# Tuning a nanobody against elongation factor 1-beta

The target was elongation factor 1-beta from a Euryarchaeota archaeon.

Target sequence: MPRPIRFVSMSGLFLHRAVRCAMGSVAVTFRIMPDDADTDLESIRSRVRSTLGSALRDLREQPVAFGLKAILAVAVVSDASGGSDPLEQSLAAIPGVGSVETVDVTLI

Starting nanobody, numbered sequentially: QVQLQESGGGLVQAGGSLRLSCAASGSSVSDNLVTWYRQAPGKQREWVATMLTNGNPVYASSVEGRFTLSRDNAKNTVYLQMNSLKPEDTAVYYCNLVAADGSYWGQGTQVTVSS

Here is the predicted structure of the unmutated complex.
């Protein structure tokens, strides 16, 4: 009973289909650094929301050294080749952004 | 409930043009990212272009300057105008919409560019 035959549902047939469906998307975390310590972070956050829409799943500020704050944005993208590229490019183009770095990719 | 239908694919000679359409139902193209991907036989599905929710398009370097995205919110449709087509553009083109509850794909439309 502790290991029912239902672990077999993770066998080649069911696991294959479930994995293919799950491998369709990833959650990507971008670390967005402002170009200046005086940059208006709320302006950047607002532009992140309007750019990504419902693909955006989480948006936080992260303190870094010397009172400088980064923005962490979690977004859902396809796991297809180049799937995060449009988001990274668009975030880097936001006024006041100095750099964008992908800091985590999680299969979902 | 979200459904995407691609259309406009076909056979065209190199240097020619096609316009693909991605018509959405069950979710708005203005609220969600809409992306074109393509997949050639034996290759990974690759990003082509994305219509951001604010209406700004982003393109892969391989198609920039040749392909143009546009959006018609009244028809809930995103278009991909493909000009100066090359044989390497031959692929099945897929539309993808990322909504709050998941990612949705169309069935694809074949584009074949002959030399």
């Amino acid at each position: 009973m502790p290991r029912p035959i239902r672990f077999v549902s993770m066998s080649g047939l069911f696991l294959h289909r479930a994995v293919r469906c799950a491998m369709g998307s990833v959650a990507v975390t971008f670390r967005i650094m402002p170009d200046d310590a005086d940059t208006d972070l709320e302006s950047i956050r607002s532009r992140v929301r309007s750019t990504l829409g419902s693909a955006l799943r989480d948006l936080r500020e992260q303190p870094v050294a010397f009172g400088l704050k980064a923005i962490l944005a979690v977004a859902v993208v396809s796991d297809a080749s180049g799937g995060s590229d449009p988001l990274e490019q668009s975030l880097a183009a936001i006024p006041g952004v100095g750099s964008v770095e992908t800091v985590d990719v999680t299969l979902i | 409930q979200v459904q995407l239908q691609e259309s406009g694919g076909g056979l065209v000679q190199a240097g020619g043009s096609l316009r693909l359409s991605c018509a959405a139902s069950g979710s708005s193209v203005s609220d969600n990212l809409v992306t074109w991907y393509r997949q050639a036989p034996g290759k990974q599905r690759e990003w082509v272009a994305t219509m951001l929710t604010n209406g700004n398009p982003v393109y892969a370097s391989s198609v920039e300057g040749r392909f143009t995205l546009s959006r018609d919110n009244a028809k809930n449709t995103v278009y991909l105008q493909m000009n100066s087509l090359k044989p390497e553009d031959t692929a099945v083109y897929y539309c993808n919409l990322v909504a709050a509850d998941g990612s949705y794909w169309g069935q694809g439309t074949q584009v074949t560019v002959s030399s």

All structures and outcomes here were predicted by a model, and none was tested experimentally.

## CDR2 and its neighboring loops

Round 1 introduced L52F+T53A+A100K, and in simulations the variant bound far more favorably than its parent, the starting nanobody. Binder L52 had touched target T51 and S90, while the larger F52 also reached target L52, P86 and L87, plausibly filling a hydrophobic patch between helices. A53 lost threonine's side-chain hydrogen bonds but kept the backbone bond to target T51. In CDR3, K100 gained a backbone bond to target R57, and in CDR1, D31 began bonding to target S54. The mutations were carried forward together, their separate contributions unknown.

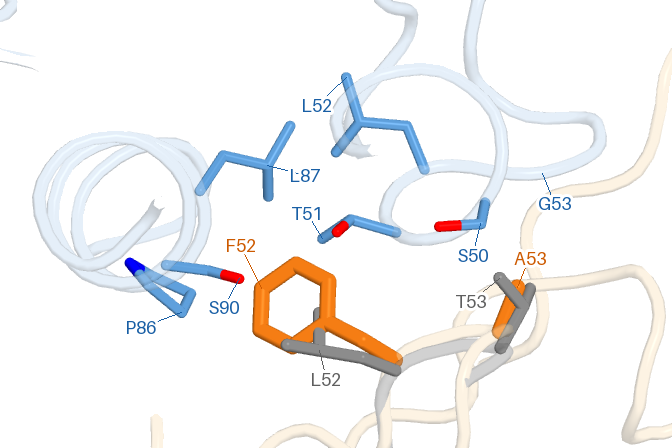
L52F and T53A near target T51, L52 and L87, with old side chains gray, new ones orange and target residues blue. Here and below, any dashes link polar atoms that lie close in one sampled model; the text counts only contacts that most of the models share.

In round 2, the D31N+N54Y+V98L variant was predicted to bind far worse. N31 preserved the backbone bonds to target S54, and L98 exchanged target A55 for V77. Y54 lay against target R47 and S50 without asparagine's hydrogen bonds to S50 and T51, a likely source of the loss.

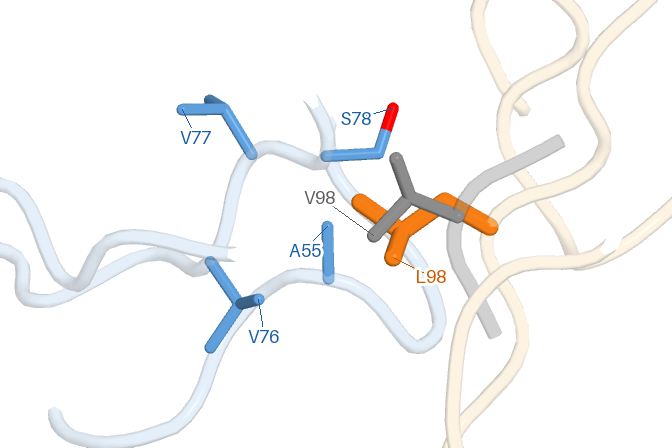
V98L beside target A55, V76, V77 and S78.

Round 3 tested L33F alone: modelled binding deteriorated sharply. Like leucine, phenylalanine at this CDR1 position touched target L52, A55 and L87, although binder V58 lost contact with target P86. The contacts explained little, but the ring may have been too bulky.

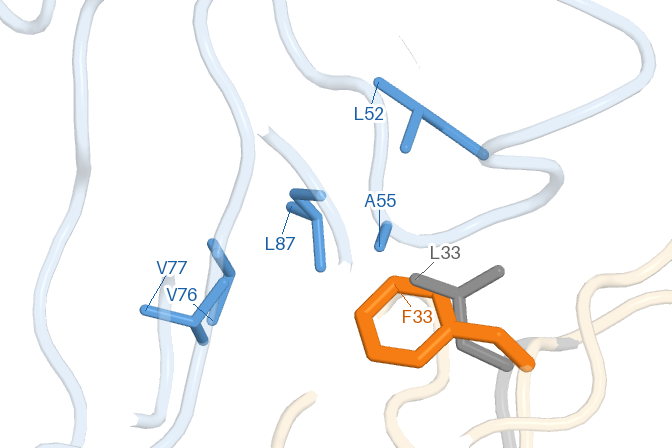
L33F near target L52, A55 and L87, with the old binder laid onto the new pose.

Per the model, round 4's N54D+V58I+N96R probably impaired recognition severely. In the parent, N54 bonded to target S50 and T51, V58 rested on target P86 and Q89, and N96 grazed target S78. The variant could not be placed reliably, so any harm from its new charges remained conjecture.

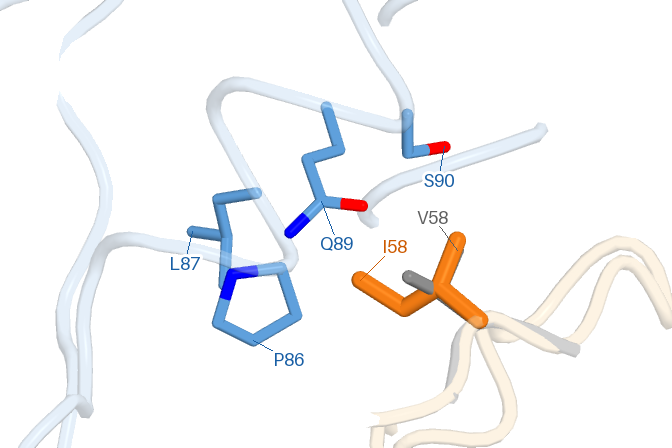
V58I near target P86 and Q89, with the variant laid onto the earlier design's pose.

## Around target L52 and A55

Predicted affinity went up with I33 and G103, the result of round 5's L33I+S103G. Isoleucine touched the same target L52, A55 and L87 as leucine, and binder position 103 still only brushed target S25. A better-fitting branch or a more flexible CDR3 might have helped, but the contacts did not show why. This variant became the parent.

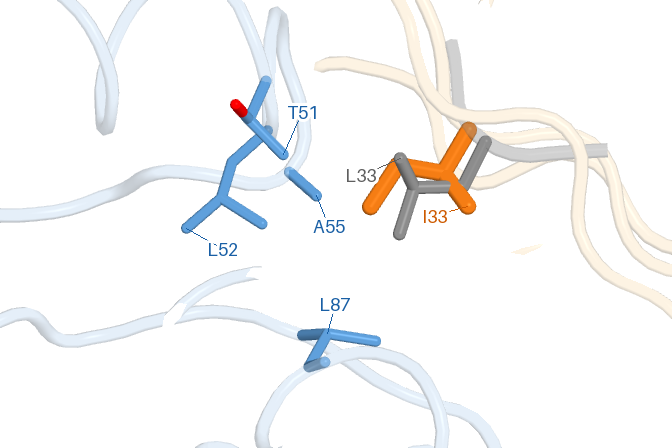
L33I among target T51, L52, A55 and L87.

In round 6 simulations, N54G+V98W bound far less favorably than the parent, and no dependable pose emerged. Glycine removed the side chain that had bonded to target T51, while tryptophan may have been too large for valine's place against target A55 and V76.

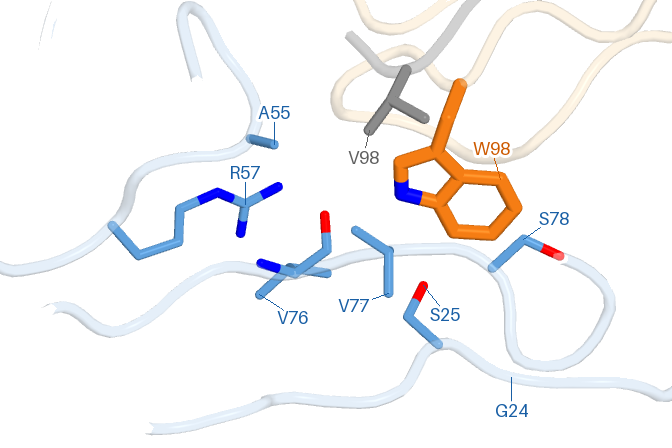
V98W near target A55, R57, V76 and S78.

Round 7's I33L+N54T+V98N variant was also expected to bind far worse. N98 made new hydrogen bonds to the backbone of target V76 and S78. However, T54 lost the bonds to target S50 and T51, L33 lost target L87, and binder A99 released target R57. These losses may have masked a useful polar contact at position 98.

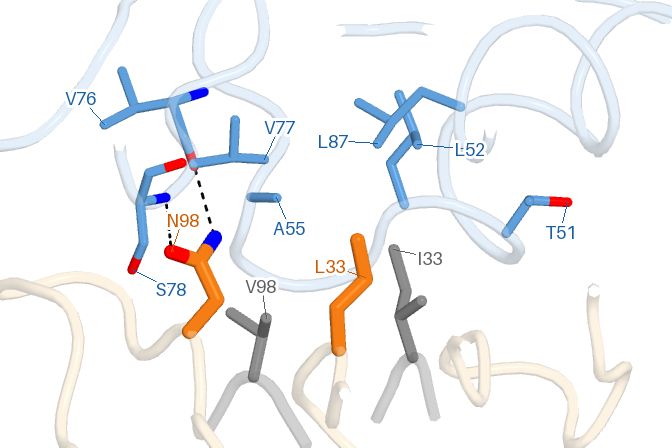
V98N and I33L near target L52, A55, V76 and S78.

Round 8 combined N32L+F52P+A53M: computed binding fell steeply, with no trustworthy pose. Leucine could not reproduce N32's side-chain bond to target S54. Proline removed the aromatic ring and may have bent CDR2 just where A53 had bonded to the backbone of target T51.

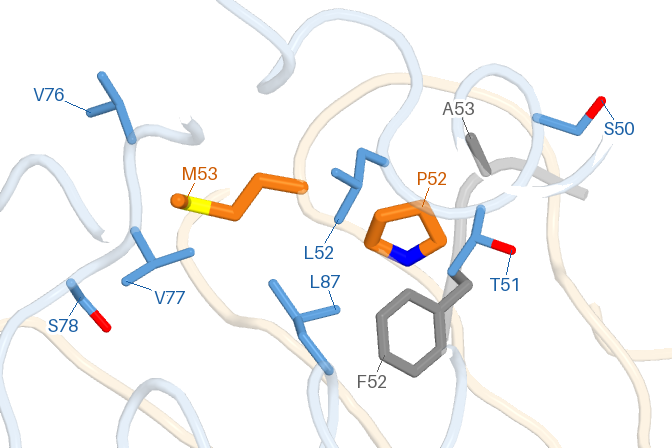
F52P and A53M near target S50, T51, L52 and L87.

## The target's S78 strand and nearby helices

Per the model, V98D in round 9 probably enhanced recognition. Valine had rested on target A55 and V76, whereas aspartate lay against V77 and S78, hydrogen bonding to both the backbone and side chain of S78. Satisfying these polar groups apparently outweighed the lost hydrophobic contact and the loosening of binder T50 from target P86. D98 was carried forward.

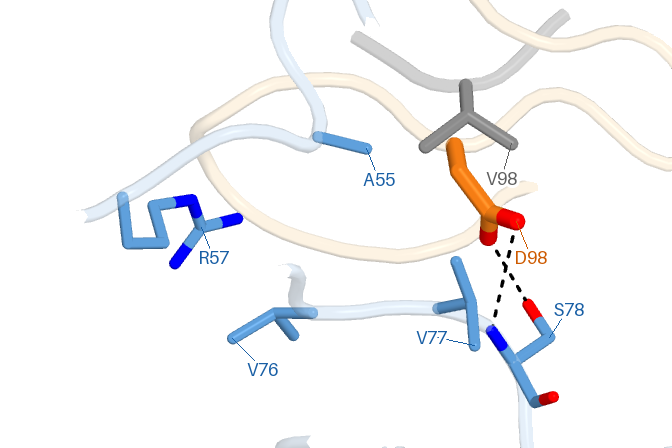
V98D beside target A55, V76, V77 and S78.

In round 10, D31H+F52N lowered predicted affinity. H31 kept the bonds to target S54, which used the binder's backbone. N52 bonded to target S90 but gave up target L52, P86 and L87, and the nanobody shifted. A small amide seemed a poor replacement for a ring on this largely nonpolar surface.

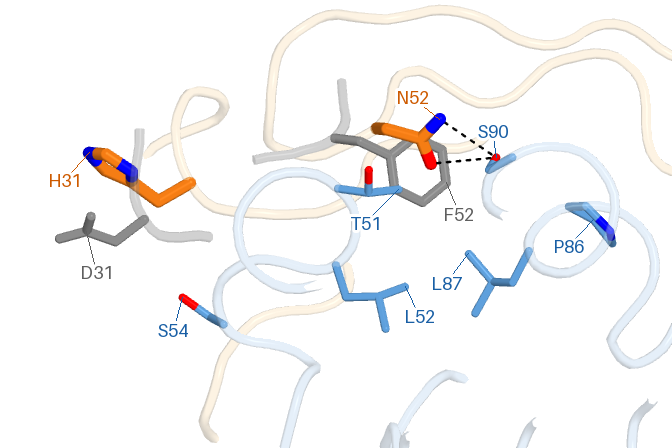
F52N and D31H near target T51, S54, L87 and S90.

Simulated in round 11, N32I+N54Y bound far less favorably than the parent. I32 lost the hydrogen bond to target S54. Y54 reached target R47 and kept the backbone bond to S50, but lost the bond to T51. The pose moved, suggesting that one or both asparagines had helped align the loops.

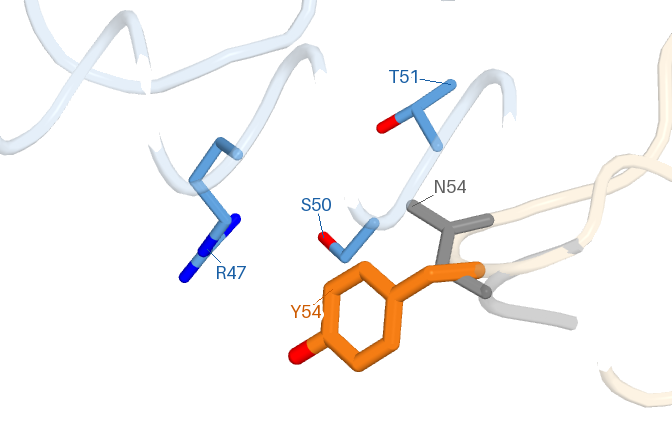
N54Y beside target R47, S50 and T51.

The F52L+N96Y+D98F variant of round 12 was predicted to bind far worse, and its placement was uncertain. In the parent, both N96 and D98 bonded to target S78. Aromatic replacements may have crowded that strand, while leucine at binder position 52 offered less surface than the ring had.

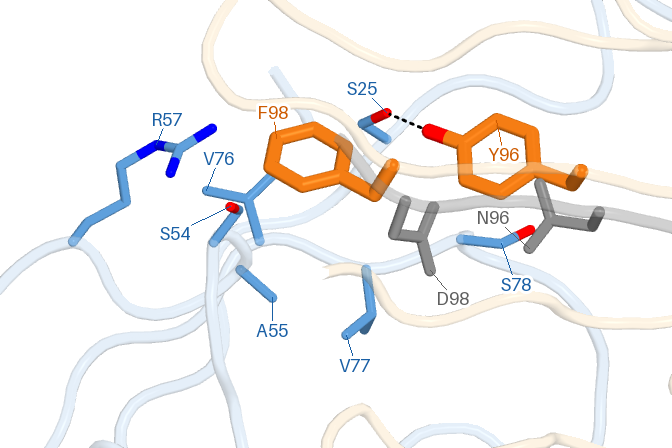
D98F and N96Y near target V76, V77 and S78.

## CDR1 and CDR2 along target S50 to A55

Round 13 applied I33L+G103S: modelled binding declined relative to the parent. Either side chain at position 33 touched target L52 and A55, and position 103 stayed peripheral. Reversing round 5 thus supported the I33 and G103 pair, again without separating them or revealing a cause.

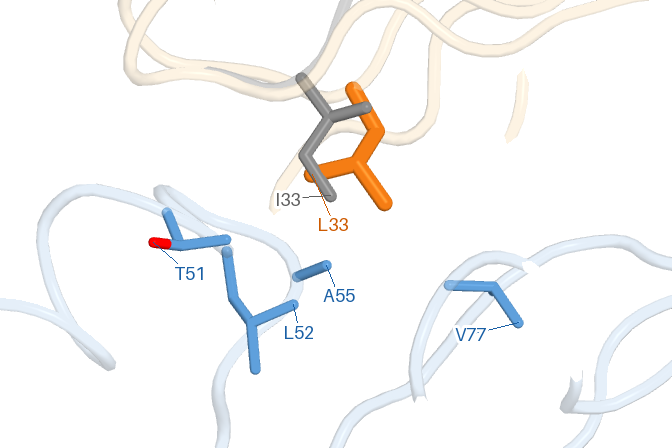
I33L beside target T51, L52, A55 and V77.

According to the model, round 14's I33V+A53P+N54S probably weakened recognition greatly. The shorter V33 scarcely reached target L52 and A55. P53, which has no backbone NH, lost the backbone bond to target T51, and the binder's new S54 lacked asparagine's bond to that same residue. Any of these could have contributed to the accompanying shift in pose.

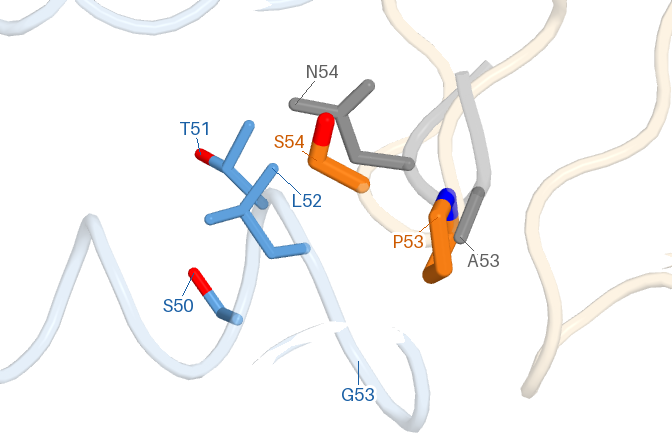
A53P and N54S along target S50, T51, L52 and G53.

With I33L+F52L in round 15, predicted affinity dropped sharply. L33 gained target L87, but binder L52 touched only target T51 and S90, giving up target L52, P86 and L87. Since I33L had accompanied a milder decline in round 13, losing the ring was the likelier main cause.

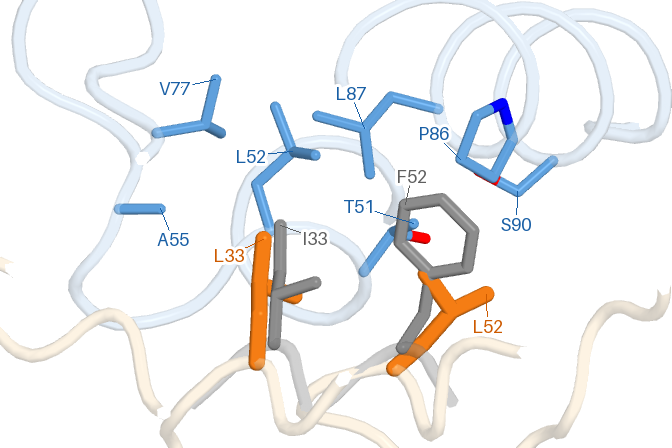
F52L and I33L near target L52, A55, P86 and L87.

## Around target R57, S78 and P86

In round 16 simulations, T50I+K100Y bound about as favorably as the parent, which was retained. I50 settled against target P86 as binder F52 lost that contact, perhaps an even trade. Y100 kept lysine's backbone bond to target R57, suggesting that the side chain there mattered little.

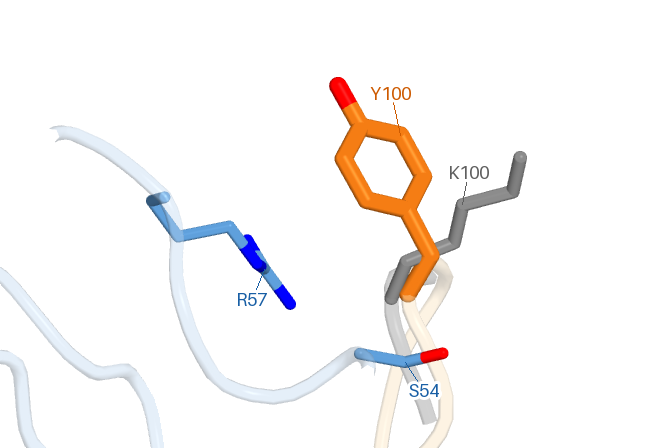
K100Y beside target S54 and R57.

Round 17's F52Q variant was computed to bind far worse. Glutamine bonded to target S90 but left target L52, P86 and L87. The nanobody shifted, and its N54 lost the bond to target T51. This lone mutation gave the clearest sign that a hydrogen bond could not replace the ring's hydrophobic contact.

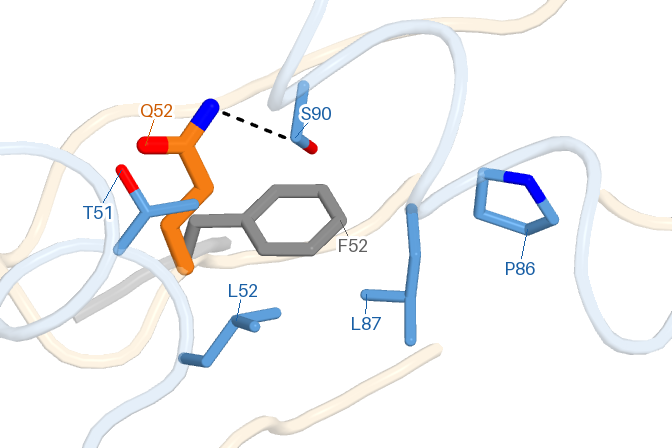
F52Q among target T51, L52, P86, L87 and S90.

Round 18 tested I33L+F52L+D98E: predicted binding deteriorated greatly. E98 preserved the hydrogen bonds to target S78 and also touched V76, while L33 reached target L87. As in round 15, binder L52 covered only target T51 and S90, so the decline could not be pinned on glutamate.

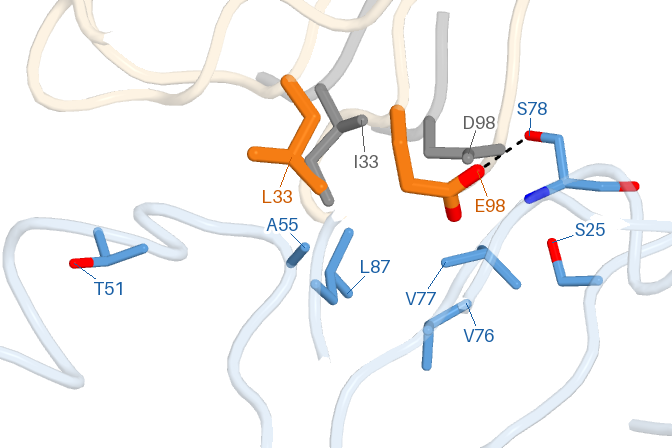
D98E and I33L near target A55, V76, S78 and L87.

## The whole interface

The best design came from round 9 and carried L33I+L52F+T53A+V98D+A100K+S103G. It had a confidently modelled interface and was predicted to bind far better than the starting nanobody.

Final sequence: QVQLQESGGGLVQAGGSLRLSCAASGSSVSDNIVTWYRQAPGKQREWVATMFANGNPVYASSVEGRFTLSRDNAKNTVYLQMNSLKPEDTAVYYCNLDAKDGGYWGQGTQVTVSS

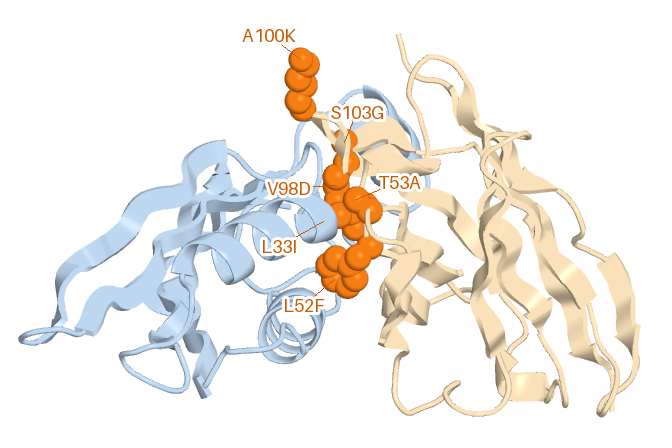
The final complex, with the target pale blue, the binder pale orange and side chains that differ from the start as orange spheres.

The predictions favored phenylalanine at binder position 52, spanning the patch around target L52, P86 and L87, and aspartate at 98, bonding to target S78. They also favored keeping binder N54 against target S50 and T51: every variant replacing it fared far worse, though each carried other mutations. Position 33 appeared to suit a medium aliphatic side chain, with isoleucine preferred when paired with G103.

Binder positions 31, 53, 99 and 100 contributed mainly through their backbones, while N32 bonded to target S54 and framework residues Y37, R45, W47 and W105 met the target between S78 and P86. The predictions argued against smaller or polar residues at binder position 52 and against a ring at 33. Less directly, they discouraged aromatics at 96 and 98 and proline at 52 or 53.